Student: The target is a BrnT family toxin from the Terrabacteria group.

Target sequence: MLYIEELIWDERNIEHIAMHTISRDEVEEVCYSEPLVRRARNELLAVYGQTESGRYLMVFLARRGRGIYYPVTARNMVDSERKAYHRAKGR

Starting nanobody: EVQLAESGGGLVEPGGSLRLSCAASGRTEEIYRSGWGRQAPGKQRELVATISNSGSTNYVDSVKGRFTISRDNAKNTVYLQMNSLKPEDTAVYYCNAVSDISNGRSRFSWGQGTQVTVSS

This is the structural model for those sequences.
């Protein structure tokens, strides 16, 4: 599991993620809830999880140090991703 | 930095109630979101409830209508009122806080936990 101690926020990533109707709080909820993690392009990590309200999100993180990550973007999972997520979490 | 101390855990019968407290100390002015998580034996830790500086609250579905999170800003204390307790609620309950430390970083802090046991 990914160990996240700190997330780095600036105006750029907050505004970019908000364009997908996703808040800083929702990203933190996903990262905090023992998410499913996969490697993605450009050295990013794709982090799959649910918010407290039940939204299924995918968050893309760039590593900035040990335990320190920068959320680059986030979006809702599509149906196939939600199904795969449930299968992985059920195990 | 922030230190969190939980209290109020214990042994309770199904249907009973408990009130957990989380006292924050240190750089508490940096906290913008507080909450409770729990970890049952052999399971991963899960979030239970959160409260923001504006007082906005969120709960996971399994506790909605039974648990209430609240805050006393004068005491830097967050509470979790747990009603209608079930054996499934048995876990170590951890207080947490998200702080906005300098340079736009958010830092996750956790307490050491308090045991809640709901015996059948």
């Amino acid at each position: 599991m990914l160990y996240i101690e700190e997330l780095i926020w600036d105006e750029r990533n907050i505004e970019h993620i908000a364009m997908h109707t996703i808040s800083r709080d929702e990203v933190e909820e996903v990262c905090y809830s023992e998410p499913l993690v996969r490697r993605a392009r450009n050295e990013l990590l794709a982090v799959y999880g649910q918010t407290e309200s039940g939204r299924y999100l995918m968050v893309f993180l760039a590593r900035r140090g040990r335990g320190i990550y920068y959320p680059v973007t986030a979006r809702n999972m599509v149906d196939s991703e939600r199904k795969a997520y449930h299968r992985a979490k059920g195990r | 930095e922030v230190q969190l101390a939980e209290s109020g855990g214990g042994l309770v019968e199904p249907g009973g109630s408990l009130r957990l407290s989380c006292a924050a100390s240190g750089r508490t002015e940096e906290i913008y979101r507080s909450g409770w998580g729990r970890q049952a034996p052999g399971k991963q830790r899960e979030l239970v409830a959160t409260i923001s500086n504006s007082g906005s609250t969120n709960y996971v579905d399994s506790v909605k209508g039974r648990f209430t999170i609240s805050r006393d800003n004068a005491k830097n204390t967050v509470y979790l009122q747990m009603n209608s307790l079930k054996p499934e609620d048995t876990a170590v309950y951890y207080c947490n806080a998200v702080s906005d430390i300098s340079n736009g970083r958010s830092r996750f802090s956790w307490g050491q936990g308090t045991q809640v046991t709901v015996s059948s």

Tutor: All the structures and binding effects we discuss are computed predictions, not measurements.

Student: Numbering each chain sequentially, what does Ser56Arg + Asn58Phe do in the binder's CDR2?

Tutor: Ser56 has no steady contact, while Asn58 lies against the target's Glu52. The pair is computed to be favorable and becomes the incumbent. Phe58 rests on the same glutamate, and Arg56 finds no steady partner. A broader packing surface or extra positive charge near an acidic target may help, but neither replacement can be credited alone.

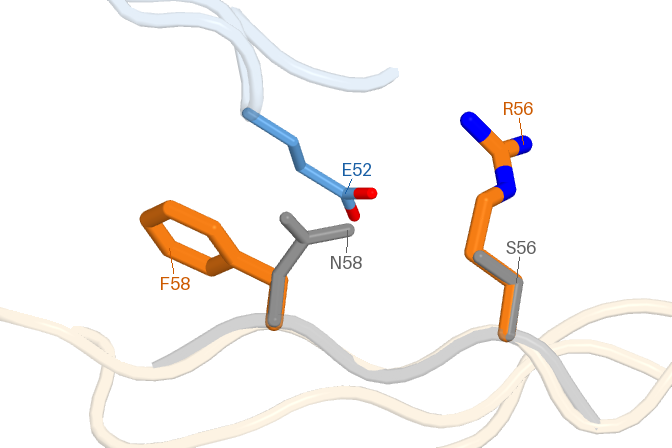
Ser56Arg + Asn58Phe near target Glu52, with old side chains gray, new ones orange and target residues blue. Each close-up shows one of several predicted models, with close polar atoms joined by dashes; the discussion ignores those that don't recur across predictions.

Student: What about Arg33Asp + Val98Ile?

Tutor: Arg33 in CDR1 forms a salt bridge with target Glu29, and Val98 in CDR3 packs against target Tyr32. This mutant is computed to be strongly unfavorable, with no reliable binding arrangement. Aspartate would bring negative charge toward an acidic surface, a plausible cause, though the larger isoleucine could also contribute.

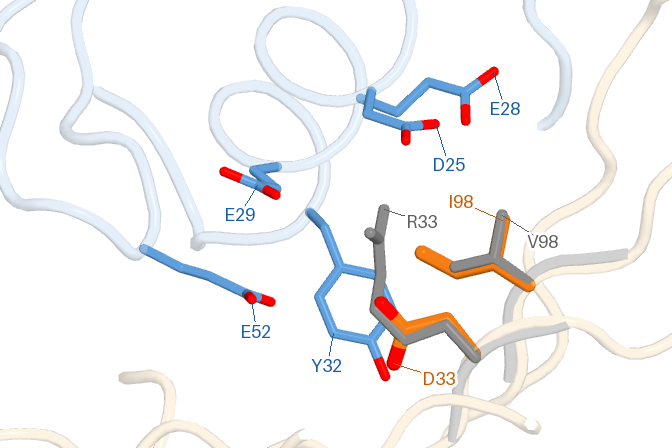
Arg33Asp + Val98Ile, with target Asp25, Glu28, Glu29, Tyr32 and Glu52.

Student: And Phe108Arg in CDR3?

Tutor: Phe108 sits against the target's Ile4, Leu7, Cys31 and Tyr32, and its backbone hydrogen-bonds to that of Glu5. The replacement is computed to be favorable, so it joins the incumbent. Arg108 keeps the backbone bond and the packing on target Tyr32, hydrogen-bonds to that tyrosine's backbone, and forms a salt bridge with target Glu34. Binder Ser106 also gains hydrogen bonds to the tyrosine, although binder Arg33 now only packs on target Glu29. The new polar contacts apparently outweigh the lost hydrophobic packing.

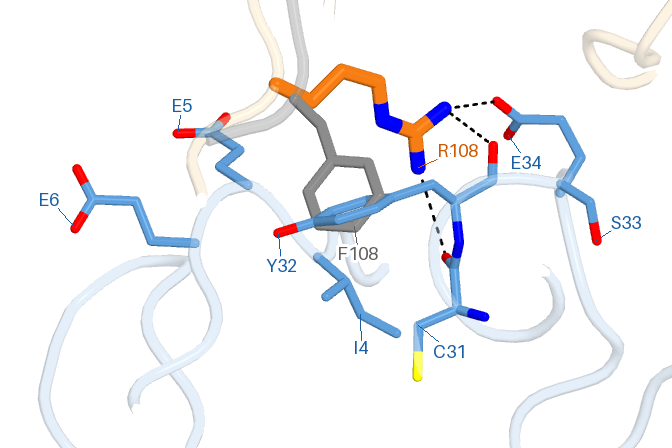
Phe108Arg among target Ile4, Glu5, Cys31, Tyr32 and Glu34.

Student: How does Arg107Ser + Arg108Lys fare?

Tutor: In CDR3, Arg107 packs on target Glu6 and forms a salt bridge with it, while Arg108 engages target Glu5, Tyr32 and Glu34. Together the replacements are computed to be very unfavorable, and the complex has no dependable geometry. Serine cannot form the salt bridge, and lysine retains charge but lacks arginine's flat hydrogen-bonding head. Either could matter.

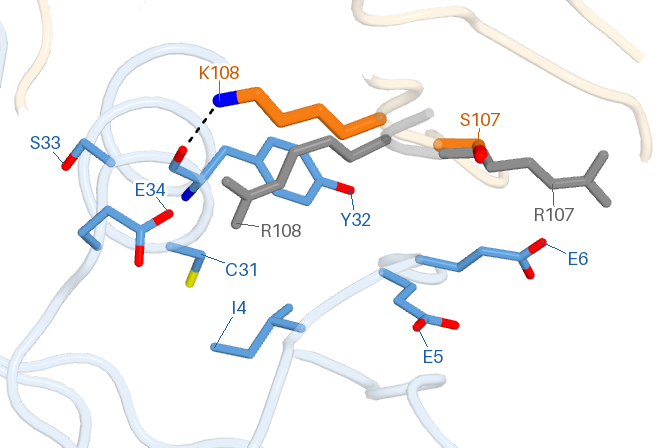
Arg107Ser + Arg108Lys near target Glu5, Glu6, Tyr32 and Glu34.

Student: What happens with Thr50Ser + Arg107Val?

Tutor: Thr50 in CDR2 hydrogen-bonds to target Glu52, and Arg107 pairs with target Glu6. The mutant is computed to be unfavorable by a wide margin, and its placement is uncertain. Serine preserves a hydroxyl whereas valine removes a charge, so I suspect position 107, although this pair cannot establish that.

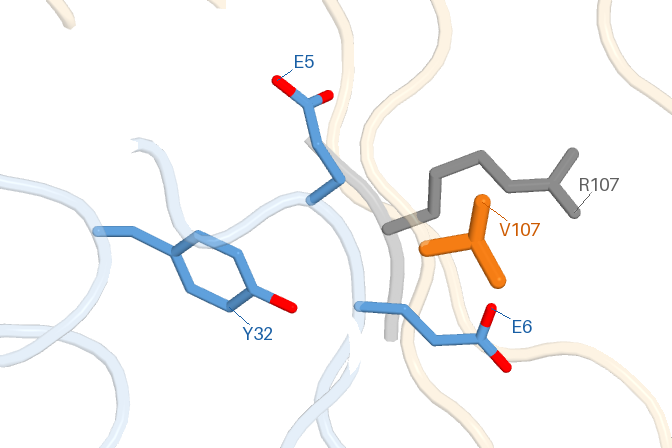
The Arg107Val replacement, with target Glu5, Glu6 and Tyr32.

Student: Then what about Arg107Leu alone?

Tutor: That changes only the arginine lying along target Glu6. It is computed to be strongly unfavorable, again without a trustworthy docked structure. Here the loss belongs to position 107. Leucine offers a hydrocarbon surface but cannot pair with a carboxylate, which suggests that packing alone is insufficient.

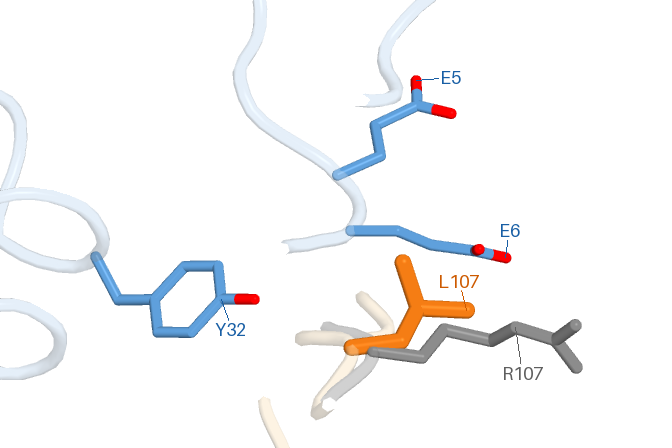
Arg107Leu beside target Glu5, Glu6 and Tyr32.

Student: How about Arg105Asn, also in CDR3?

Tutor: Arg105 has its own salt bridge to target Glu6 and packs on target Ile8. The replacement is computed to be about neutral, so the incumbent stays. Asn105 hydrogen-bonds to the target's Glu6 and Trp9 backbone, and rests against its Leu7 and Ile8. The binder shifts, with its Ser52 replacing Thr50 as a partner for target Glu52. The new contacts may compensate for the missing charge.

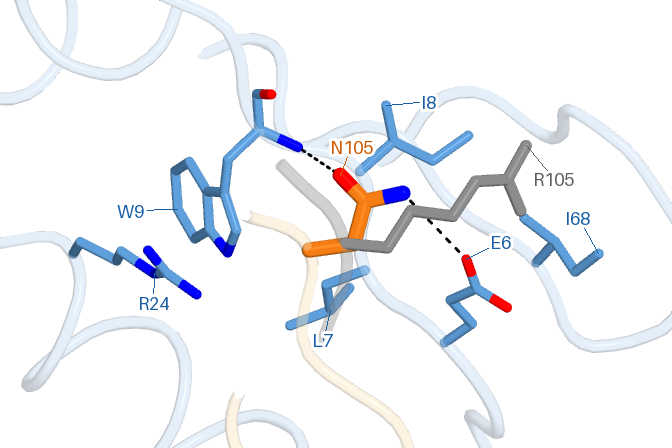
Arg105Asn with target Glu6, Leu7, Ile8 and Trp9.

Student: What comes of Val98His + Ser106Thr in that loop?

Tutor: Val98 touches target Tyr32. Ser106 pairs backbone to backbone with target Leu7 and hydrogen-bonds to target Glu28 and Tyr32. The combination is computed to be markedly unfavorable. Yet His98 still meets the tyrosine, and Thr106 keeps serine's bonds while adding packing on Glu28. Binder Arg33 loses its touch on target Glu29, but the contacts do not really explain so large a drop.

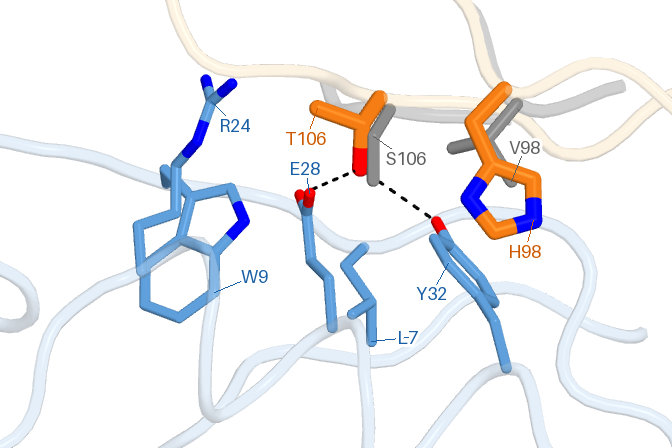
Val98His + Ser106Thr near target Leu7, Glu28 and Tyr32.

Student: And Gly104Val + Arg107Tyr?

Tutor: Gly104 in CDR3 makes a backbone hydrogen bond with the backbone of target Trp9, and Arg107 is paired with target Glu6. This mutant is computed to be highly unfavorable, leaving no credible bound position. Tyrosine removes the positive charge, as leucine does. Valine may also restrict a backbone shape that glycine permits, but its share is unknown.

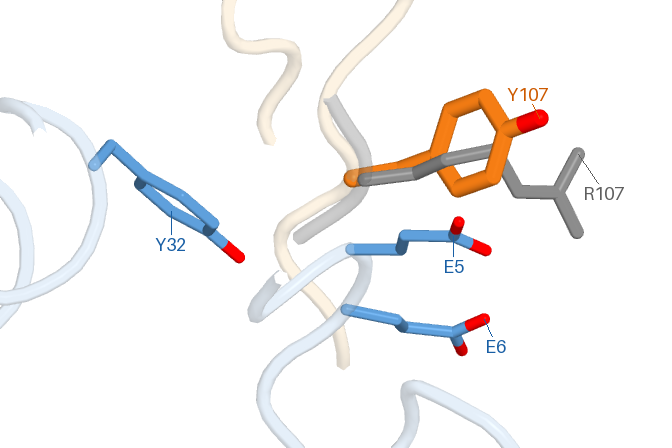
The Arg107Tyr replacement, with target Glu5, Glu6 and Tyr32.

Student: What does Val98Ala do by itself?

Tutor: It shortens the side chain resting on target Tyr32, and the effect is computed to be strongly unfavorable. Ala98 has no steady contact, and the binder moves. Its Arg33 gains a salt bridge to target Asp25, but the bonds from Gly104 to target Trp9 and from Thr50 to target Glu52 disappear. Valine's particular size and shape probably help seat CDR3.

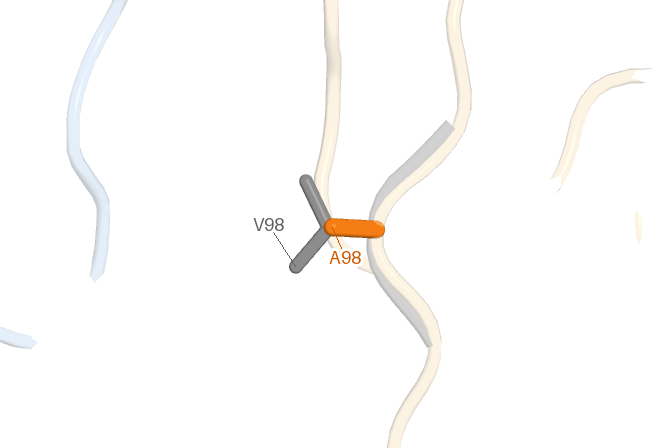
Val98Ala, with the old binder laid onto the new pose and no target residue close enough to draw.

Student: What about Arg105Tyr + Arg108Tyr?

Tutor: Arg105 contacts the target's Glu6 and Ile8, and Arg108 its Glu5, Tyr32 and Glu34. The double replacement is computed to be very unfavorable, with no well-defined complex. Asparagine is tolerated at 105 and the starting design has phenylalanine at 108, so neither charge seems indispensable alone. Losing both, or accommodating both rings, may be too much.

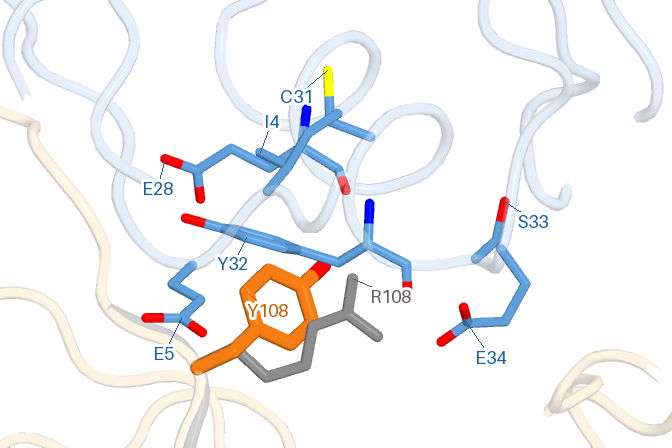
The Arg108Tyr replacement among target Ile4, Glu5, Tyr32 and Glu34.

Student: How does Phe58Ser + Gly104Pro turn out?

Tutor: Phe58 lies on target Glu52, and Gly104 bonds to the backbone of target Trp9. The outcome is computed to be sharply unfavorable, and no binding mode is convincing. Proline has no backbone NH and constrains the chain, so it could disrupt pairing with the target. Serine also removes the ring at 58, and the two effects cannot be separated.

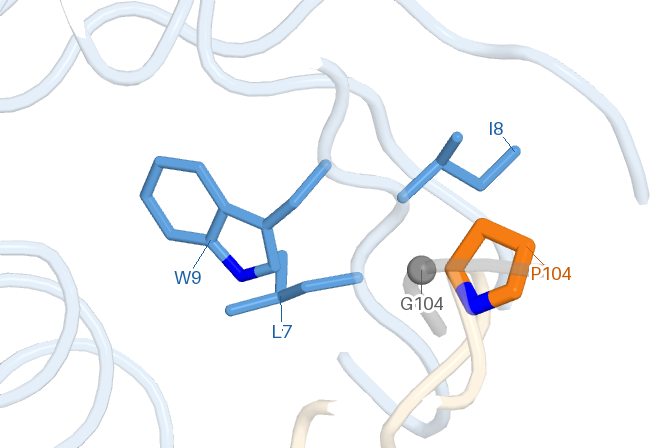
The Gly104Pro replacement beside target Leu7, Ile8 and Trp9.

Student: And Arg107Ser without another replacement?

Tutor: The arginine supplies both packing and a salt bridge at target Glu6. On its own, serine is computed to be strongly unfavorable. It still touches Glu6, but the salt bridge is gone, as is the one between binder Arg108 and target Glu34. This alone could account for the earlier result with Arg108Lys, so lysine's own effect remains unknown.

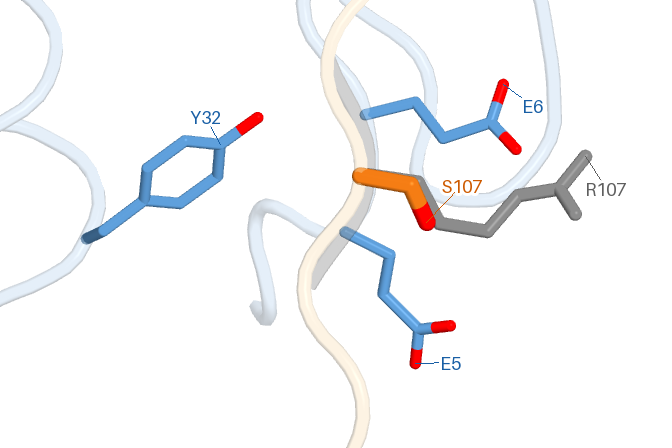
Arg107Ser near target Glu5, Glu6 and Tyr32.

Student: What is the result of Arg33His + Thr50Glu?

Tutor: Arg33 packs on target Glu29 and can form a salt bridge with target Glu52, which Thr50 also hydrogen-bonds. The pair is computed to be unfavorable, and greatly so. His33 settles against target Tyr32 and Ser33, and Glu50 bonds to the backbone of target Glu34, while binder Arg108 loses its Glu34 salt bridge and Tyr32 packing. Removing a positive charge and adding a negative one probably suits this acidic patch poorly.

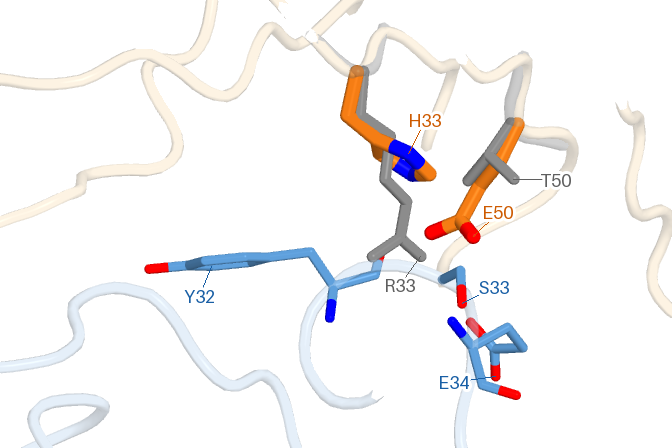
Arg33His + Thr50Glu with target Tyr32, Ser33 and Glu34.

Student: What about the binder's Tyr32Phe + Asp100Asn?

Tutor: Binder Tyr32, in CDR1, hydrogen-bonds to target Glu28, and Asp100, in CDR3, forms a salt bridge with target Arg24. This mutant is computed to be favorable and takes over as the incumbent. Phe32 packs against target Glu28 and Tyr32, and Asn100 holds Arg24 through a hydrogen bond. Binder Ser52, Ser54 and Arg56 gain hydrogen bonds to target Glu52, while Thr50 loses its bond and Arg108 its salt bridge. Better ring packing or less negative charge could explain the gain, but neither replacement is isolated.

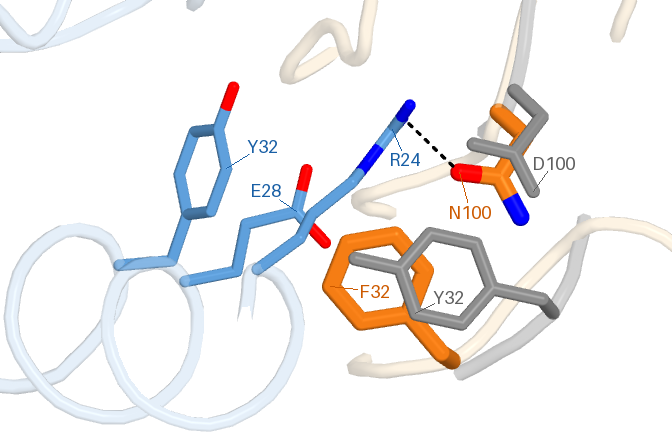
Binder Tyr32Phe + Asp100Asn facing target Arg24, Glu28 and Tyr32.

Student: And Arg33His + Arg107Lys?

Tutor: Arg33 now rests on target Tyr32 and Ser33 and forms a salt bridge with target Glu52, while Arg107 still pairs with target Glu6. The mutant is computed to be heavily unfavorable. Both new side chains only graze the target, and neither salt bridge survives. Arginine's reach and shape may matter beyond its charge at 107, though histidine at 33 could be responsible for the drop.

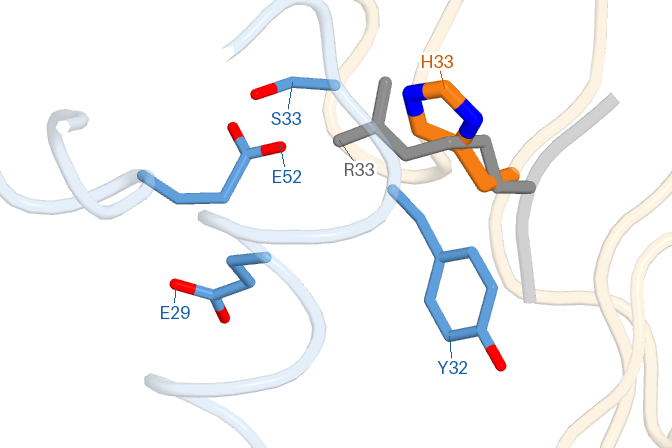
The Arg33His replacement near target Glu29, Tyr32, Ser33 and Glu52.

Student: Which design is best overall?

Tutor: The incumbent carrying Ser56Arg + Asn58Phe + Phe108Arg + Tyr32Phe + Asp100Asn. It is computed to be far more favorable than the start, with a confidently predicted interface.

Final sequence: EVQLAESGGGLVEPGGSLRLSCAASGRTEEIFRSGWGRQAPGKQRELVATISNSGRTFYVDSVKGRFTISRDNAKNTVYLQMNSLKPEDTAVYYCNAVSNISNGRSRRSWGQGTQVTVSS

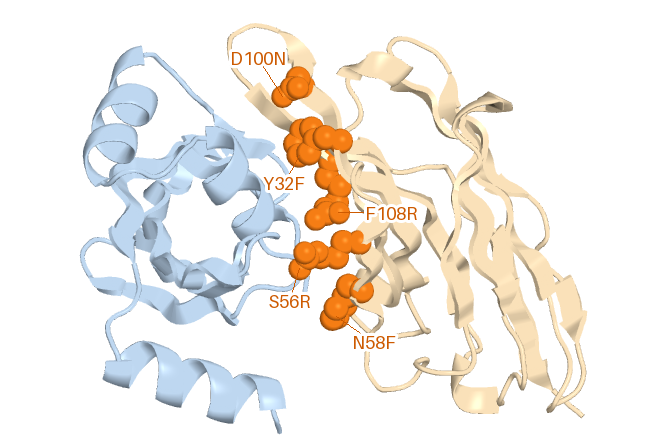
The final complex, with the target pale blue, the binder pale orange and side chains differing from the start as orange spheres.

Student: So what does this target want from a binder?

Tutor: The predictions favor a CDR3 whose backbone at 104, 106 and 108 pairs with the target's Trp9, Leu7 and Glu5. The clearest side-chain preferences are arginine at 107, facing target Glu6, valine at 98, against target Tyr32, and arginine over phenylalanine at 108. Position 105 accepts arginine or asparagine.

Support for the rest comes from combined replacements. The predictions favor keeping Gly104, Ser106 and Arg33, with Phe32 packing on the target's helix, Asn100 meeting target Arg24, Phe58 against target Glu34, and CDR2 hydrogen-bond donors around target Glu52. They argue against short or hydrophobic residues at 107 and against shrinking Val98. More tentatively, they discourage acids at 33 or 50, and valine or proline at 104.